# Designing a nanobody against the RCK domain of RB4869

The target is the RCK C-terminal domain of the uncharacterized transporter RB4869 from Rhodopirellula baltica.

Target sequence: LQDTAEPVVDADRERRYVVVTSPEIYGRTLKELRLRSKYGVTIVRVQRHDVEFVPSARTRIEFGDGLVAVGEPDALAKIANAVGH

Starting nanobody, numbered sequentially along the chain: QVQLVESGGGLVQAGGSLRLSCAASGFTFSTALMGWYRQAPGKQRELVAAISSGGTIHYADFVEGRFTISRGNAKNTVYLQMNSLSVEDTAVYYCATNIIISETSGRYYWGQGTQVTVSS

Folding the sequences together gives this model.
Amino acid sequence: LQDTAEPVVDADRERRYVVVTSPEIYGRTLKELRLRSKYGVTIVRVQRHDVEFVPSARTRIEFGDGLVAVGEPDALAKIANAVGH
Amino acid sequence: QVQLVESGGGLVQAGGSLRLSCAASGFTFSTALMGWYRQAPGKQRELVAAISSGGTIHYADFVEGRFTISRGNAKNTVYLQMNSLSVEDTAVYYCATNIIISETSGRYYWGQGTQVTVSS
């Protein structure tokens, strides 16, 4: 079942799991990070400790969060480097 | 299978020090994010410190420079040096790691915990 917050409309978009370790990322909300507008990447799920949830723009990203990201492969590679895993 | 085994907990006087160790097996330690969490009675489990495979370190605000996390990749062990302990540090301390299972998923693994008790 597709579980993204927005439909995937581009055949080149992929899903990728990344773990947050970069201080440029943790401590900020998804709205502050602007991943969609800057990179075309949408975070569709956050795994935090023992739970998973669908984030909102107000969700603050924490060190160690697992993020399921959707975007083009090149954009996902850039985000993986920026996020820290 | 993934195993994390904490040791080094115990009873210590306020102002004292303890060094926790977490021996890890069942995964590639050198590429893993390792962390220490704690849980006191009636409280939620909270992050104390974490160290990435690349050496990026994060401490919770309450640590206030008193604790140091480090990793020994040759020994598959992560450490937490705790100095200037106070009664508020009393908790069960857990070692944890996040393991990537697939391109789209990961999983947290936890040790059994080691009790740290700080007496006044």

However plausible they seem, all structures and binding effects here are computed, not measured.

Design 1. For the binder carrying T56I, H58Y and S105E, predicted association with the target is favored over the starting nanobody. In CDR2, Y58 rests against target Y26 and F63 as histidine did, and its larger ring may suit that aromatic patch better. Binder positions 56 and 105 still only graze the target, while framework L47 gains contact with target F63. No single change can take the credit, and all three enter the baseline.

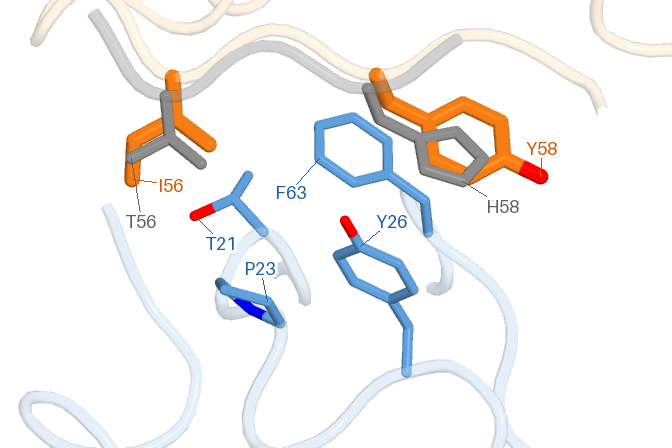
H58Y and T56I, with old side chains gray, new ones orange, and target T21, P23, Y26 and F63 blue. Only one of the repeated predictions is pictured each time, with dashes for its possible hydrogen bonds; the text goes by what most predictions agree on, which may be fewer bonds.

Design 2. F29S with N98L: a far better binder, by prediction. In CDR3, N98 hydrogen-bonds to target Y17 and Q47, whereas leucine gives up those bonds and packs against target V19. Covering a hydrophobic side chain may be worth more here than polar bonds that water could also supply. Binder position 29 makes no lasting contact in either form. Both changes join the baseline.

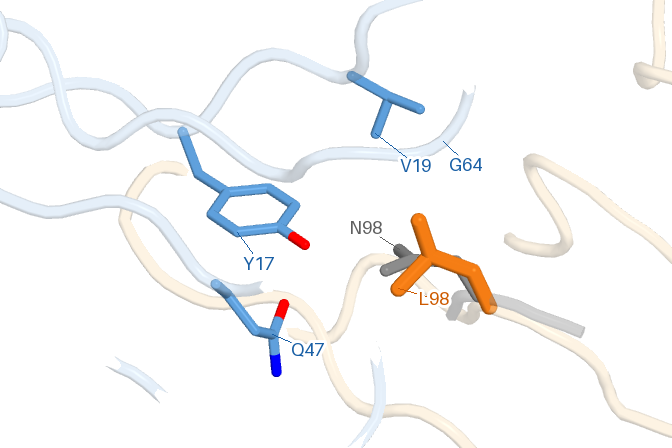
N98L beside target Y17, V19, Q47 and G64.

Design 3. With A50D, I56F and L98N, predicted engagement with the target fades sharply. In the baseline, binder A50, I56 and L98 lie against target F63, T21 and V19, respectively. The variant cannot be placed reliably, so its contacts are unknown. Putting a charge beside a phenyl ring while removing the leucine plausibly spoils the hydrophobic packing. The baseline stays.

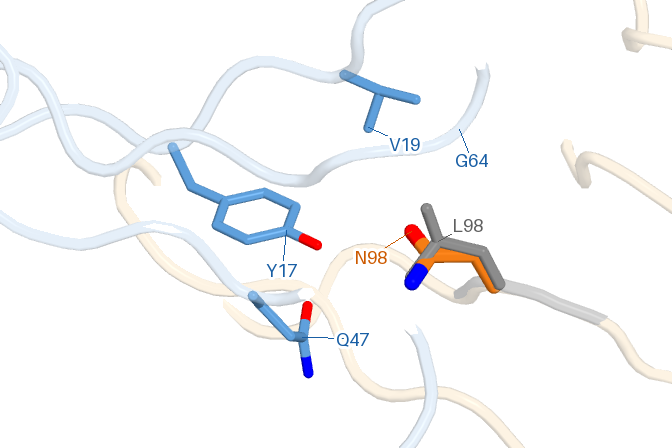
L98N laid onto the baseline's pose, with target Y17, V19, Q47 and G64.

Design 4. Computed affinity following L98F, E105R and Y108F turns out much lower, so none is kept. F98 reaches target Y17 as well as V19, R105 forms a salt bridge with target E52, and further contacts appear elsewhere. F108 stays against target H49 but, lacking the hydroxyl, loses tyrosine's hydrogen bond to the backbone of target G64. That loss, or an awkward fit of the bulkier F98, may outweigh the gains.

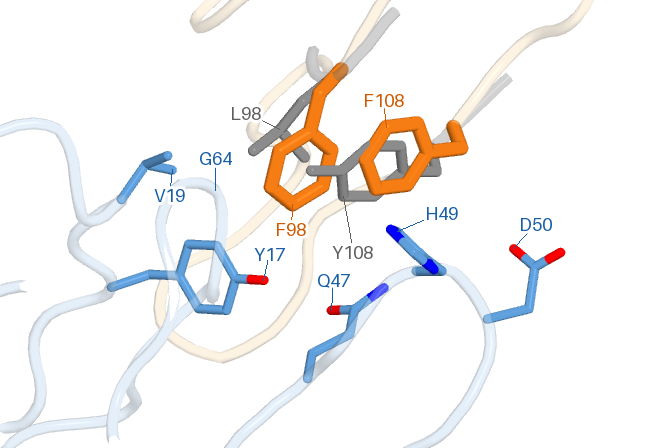
L98F and Y108F among target Y17, V19, H49 and G64.

Design 5. The modeled complex suggests that L33F, Y58G and E105K together greatly loosen binding versus the baseline. In CDR1, F33 extends leucine's contact with target F63 to V19 and G64, and K105 pairs with target E52. Glycine at binder position 58, however, hardly reaches target Y26 and F63. Losing that aromatic packing is a likely cost, and the set is dropped.

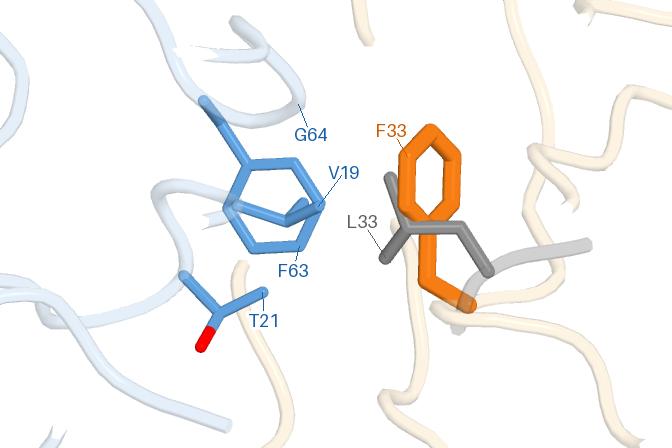
L33F with target V19, T21, F63 and G64.

Design 6. For the binder carrying E103W, G106L and Y108V, predicted association is strongly disfavored relative to the baseline, and no dependable pose emerges. All three original residues make hydrogen bonds: the E103 backbone to target Y17, the G106 backbone to target Q47, and Y108 to the backbone of target G64. Changing their sizes so much may pull CDR3 out of this arrangement.

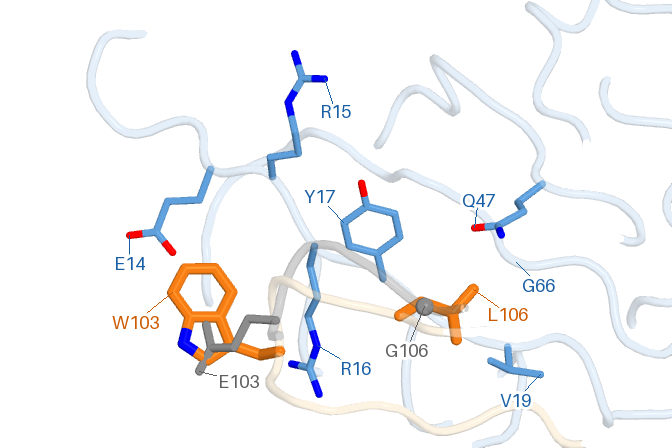
E103W and G106L near target R15, R16, Y17 and Q47.

Design 7. The Y58Q, T104F and G106F variant's engagement with the target is expected to fade markedly. It removes the ring lying on target Y26 and F63, replaces the threonine against target R15, and puts a large side chain where glycine bonds to target Q47. Crowding in CDR3 could compound the lost aromatic contact, though the variant's position is too uncertain to tell.

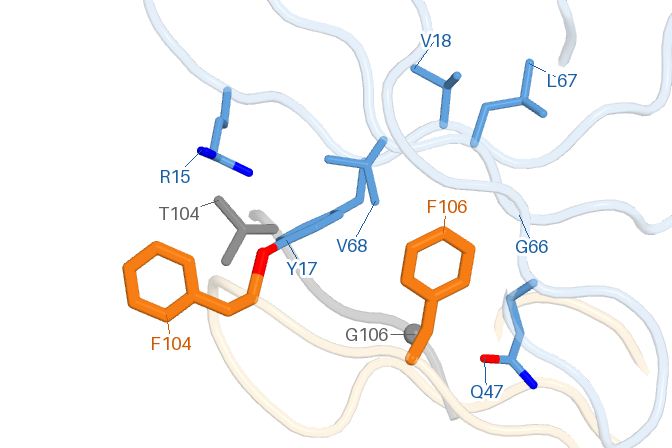
G106F and T104F alongside target R15, Y17, Q47 and V68.

Design 8. Predicted affinity after L33I and G106A comes out much lower. Binder residue 33 trades target F63 for V19, T21 and G64. A106 touches target Y17 but lacks glycine's backbone hydrogen bond to target Q47. Even a methyl group may therefore disturb this part of the loop, although the isoleucine could share the blame. Design 2 remains the baseline.

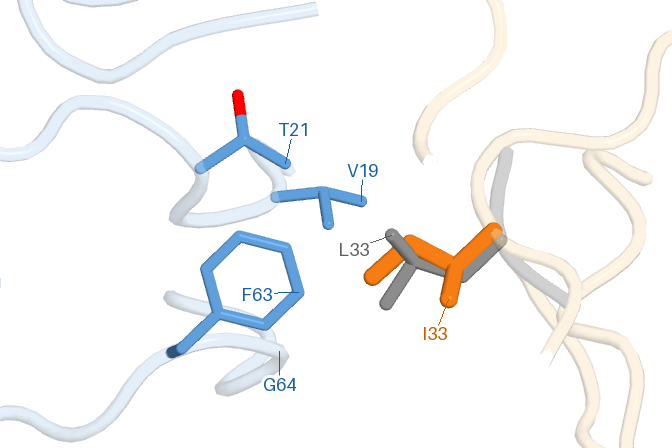
L33I beside target V19, T21, F63 and G64.

Design 9. Modeling suggests that S30N, L33F and I100Y tighten binding relative to the baseline. Where I100 meets only target Y17, tyrosine lies along the strand formed by target Y17, V18 and V19 and hydrogen-bonds to the V19 backbone. F33 again spans target V19, F63 and G64, while binder position 30 makes no stable contact. Elsewhere, binder I56 picks up target P23, and binder Y108 both packs against target Q47 and bonds to its backbone. All three changes are carried forward. L33F also appears in design 5, which suggests that its companions cause the loss there.

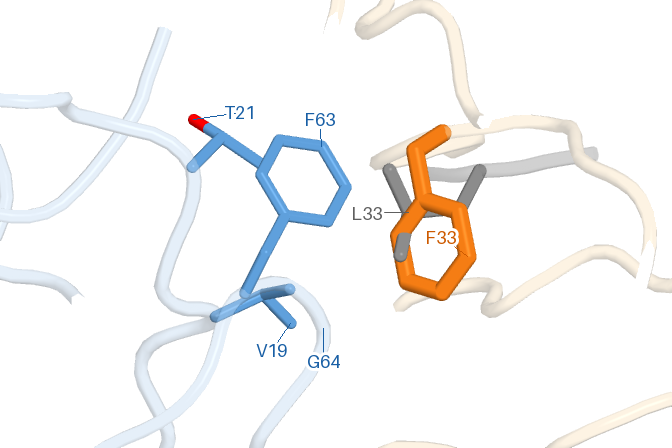
L33F among target V19, T21, F63 and G64.

Design 10. For the binder carrying F33I and G54L, modeled association is disfavored relative to the new baseline. I33 retains phenylalanine's partners and adds target T21. L54 leans on target H85 but loses glycine's backbone-to-backbone hydrogen bond with it. Binder Y100 and Y108 also lose their bonds to the backbones of target V19 and Q47, respectively, hinting that local changes shift how the whole nanobody sits.

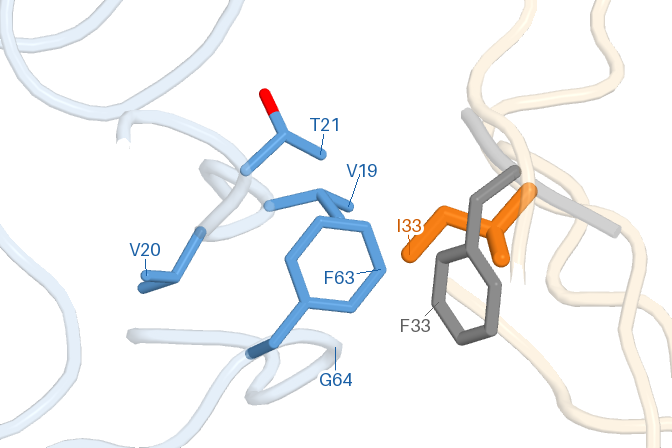
F33I with target V19, V20, T21, F63 and G64.

Design 11. A32G, L98H and Y100F: a worse predicted binder. G32 gives up alanine's contact with target V19. F100 still covers target Y17 through V19 but has no hydroxyl to bond to that backbone, and binder Y108 loses its contact with target R48 and its bond to target H49. H98 keeps target V19 and adds packing and a hydrogen bond with target Y17, apparently too little to compensate.

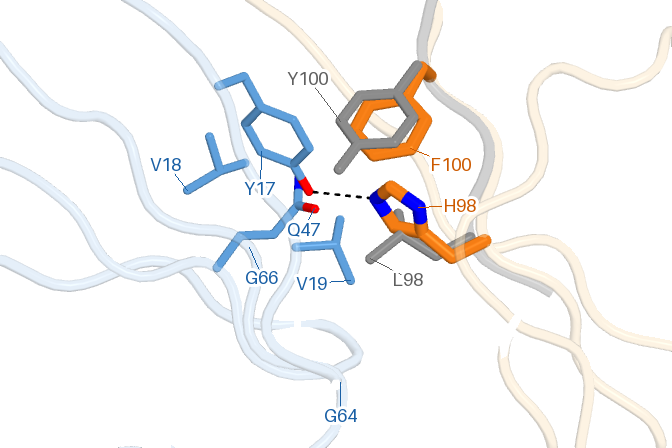
Y100F and L98H near target Y17, V18, V19 and Q47.

Design 12. With S52E and G106T, computed engagement falls away steeply, leaving no trustworthy pose. In the baseline, binder S52 nestles against target T21 and bonds to the backbone of target H85, a spot that may not accommodate a longer, charged glutamate. The branched threonine may also disrupt the backbone shape that lets binder G106 bond to target Q47.

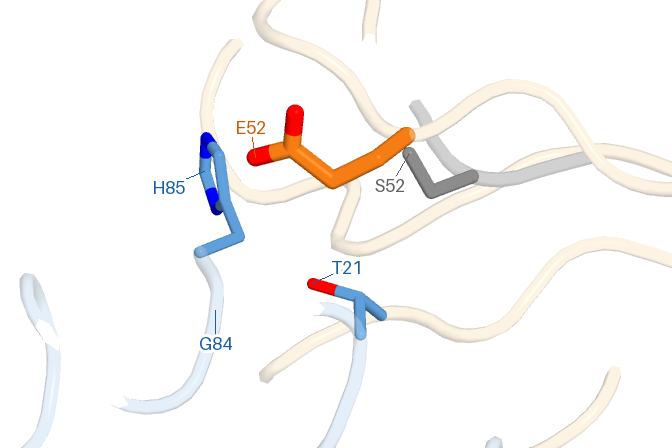
S52E next to target T21, G84 and H85.

Design 13. Modeled affinity following Y100I, E103L and Y108W turns out lower. I100 keeps only its packing against target V19. W108 still contacts target Q47 and H49, but loses target R48 and tyrosine's hydrogen bonds to the backbones of target Q47, H49 and G64. L103 preserves the backbone pairing with target Y17, which needs no particular side-chain group, so the missing tyrosines are the likelier cause.

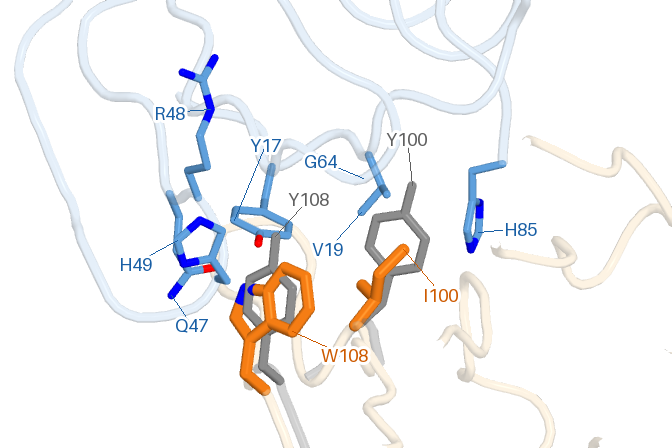
Y108W and Y100I among target Y17, V19, Q47, R48 and H49.

Design 14. The modeled complex suggests that I56V, Y58G and Y108W loosen binding versus the baseline. The shorter V56 only brushes target P23, and G58 all but vacates the patch at target Y26 and F63. W108 bonds to target Q47 without reproducing tyrosine's backbone bonds. Binder T104 also loses target R15, and binder G106 its bond to target Q47, so the cost probably spreads over CDR2 and CDR3.

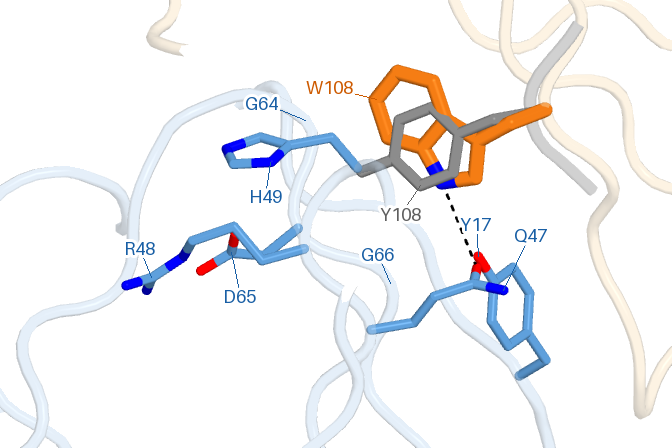
Y108W beside target Q47, R48, H49 and G64.

Design 15. For the binder carrying Y58S, Y100I and E105S, predicted association is less favorable than for the baseline. S58 holds target F63 but not Y26. I100 touches target Y17 and V19 but gives up V18 and the backbone hydrogen bond. Binder position 105 merely skims target Y17 either way, which points to the two lost tyrosines as the probable explanation.

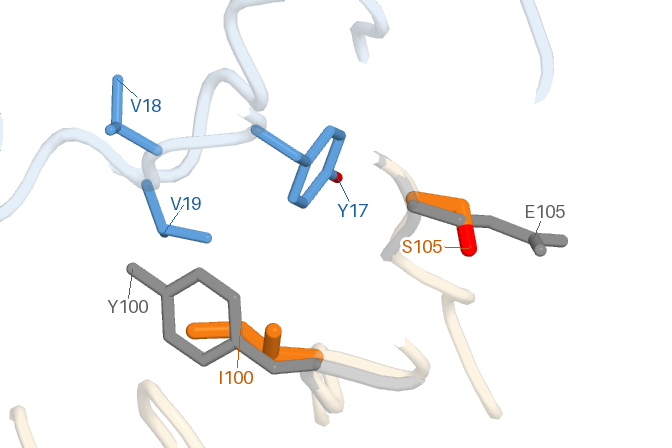
Y100I and E105S with target Y17, V18 and V19.

Design 16. Y58D, Y100R and G106V: a far worse binder in the prediction, with no reliable placement on the target. Charged side chains replace the rings that cover target Y26 and F63 and the target's Y17 to V19 strand, and valine replaces the glycine bonded to target Q47. The expense of burying charge and a distorted loop are both plausible causes.

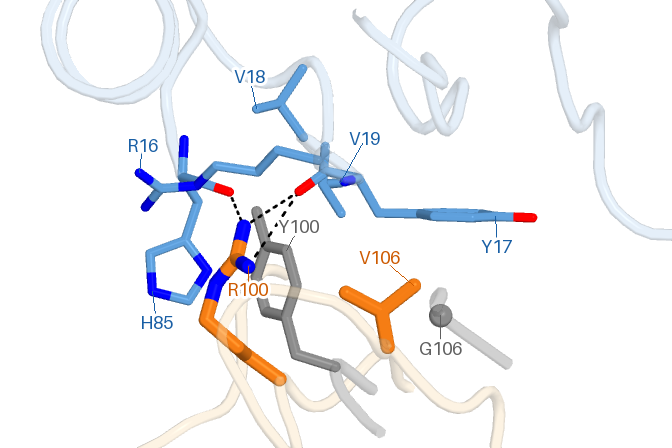
Y100R and G106V near target R16, Y17, V18 and V19.

The best overall is design 9, which carries F29S, S30N, L33F, T56I, H58Y, N98L, I100Y and S105E. It is predicted to bind far better than the starting nanobody, with a confidently modeled interface.

Final sequence: QVQLVESGGGLVQAGGSLRLSCAASGFTSNTAFMGWYRQAPGKQRELVAAISSGGIIYYADFVEGRFTISRGNAKNTVYLQMNSLSVEDTAVYYCATLIYISETEGRYYWGQGTQVTVSS

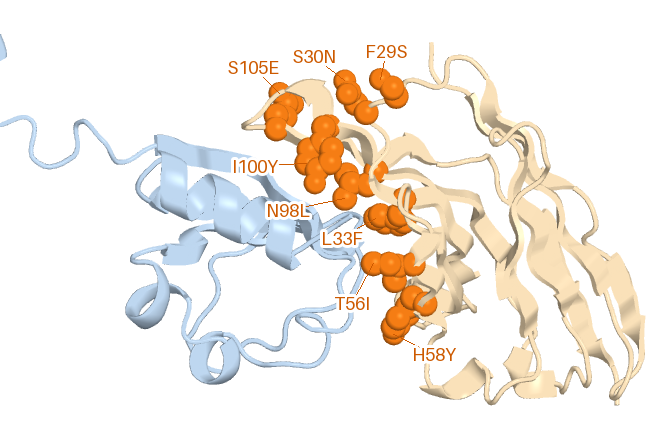
The whole final complex, with the target pale blue, the binder pale orange, and side chains that differ from the start as orange spheres.

What does this target want from a binder? Because every design combines changes, preferences at single positions are inferences. The predictions favor hydrophobic cover for target V19 and F63, supplied by binder A32, F33, L47, A50 and L98, with binder Y58 against target Y26 and F63. They also favor tyrosine at binder positions 100 and 108, where packing combines with hydrogen bonds to the target's backbone. Framework Y37 and W110 complete the cover of target H49.

Where backbones approach closely, the predictions favor small residues: binder S52, S53 and G54 beside target H85, and especially binder G106 beside target Q47, since every design replacing that glycine fares far worse. Binder position 103 appears to contribute mainly through its backbone.

The predictions argue against shrinking binder Y58, replacing either CDR3 tyrosine even with another aromatic residue, and placing charges at binder positions 50, 52, 58 or 100. Neither design that gains a salt bridge to target E52 comes out ahead, so a new contact should always be weighed against the packing and backbone bonds lost alongside it.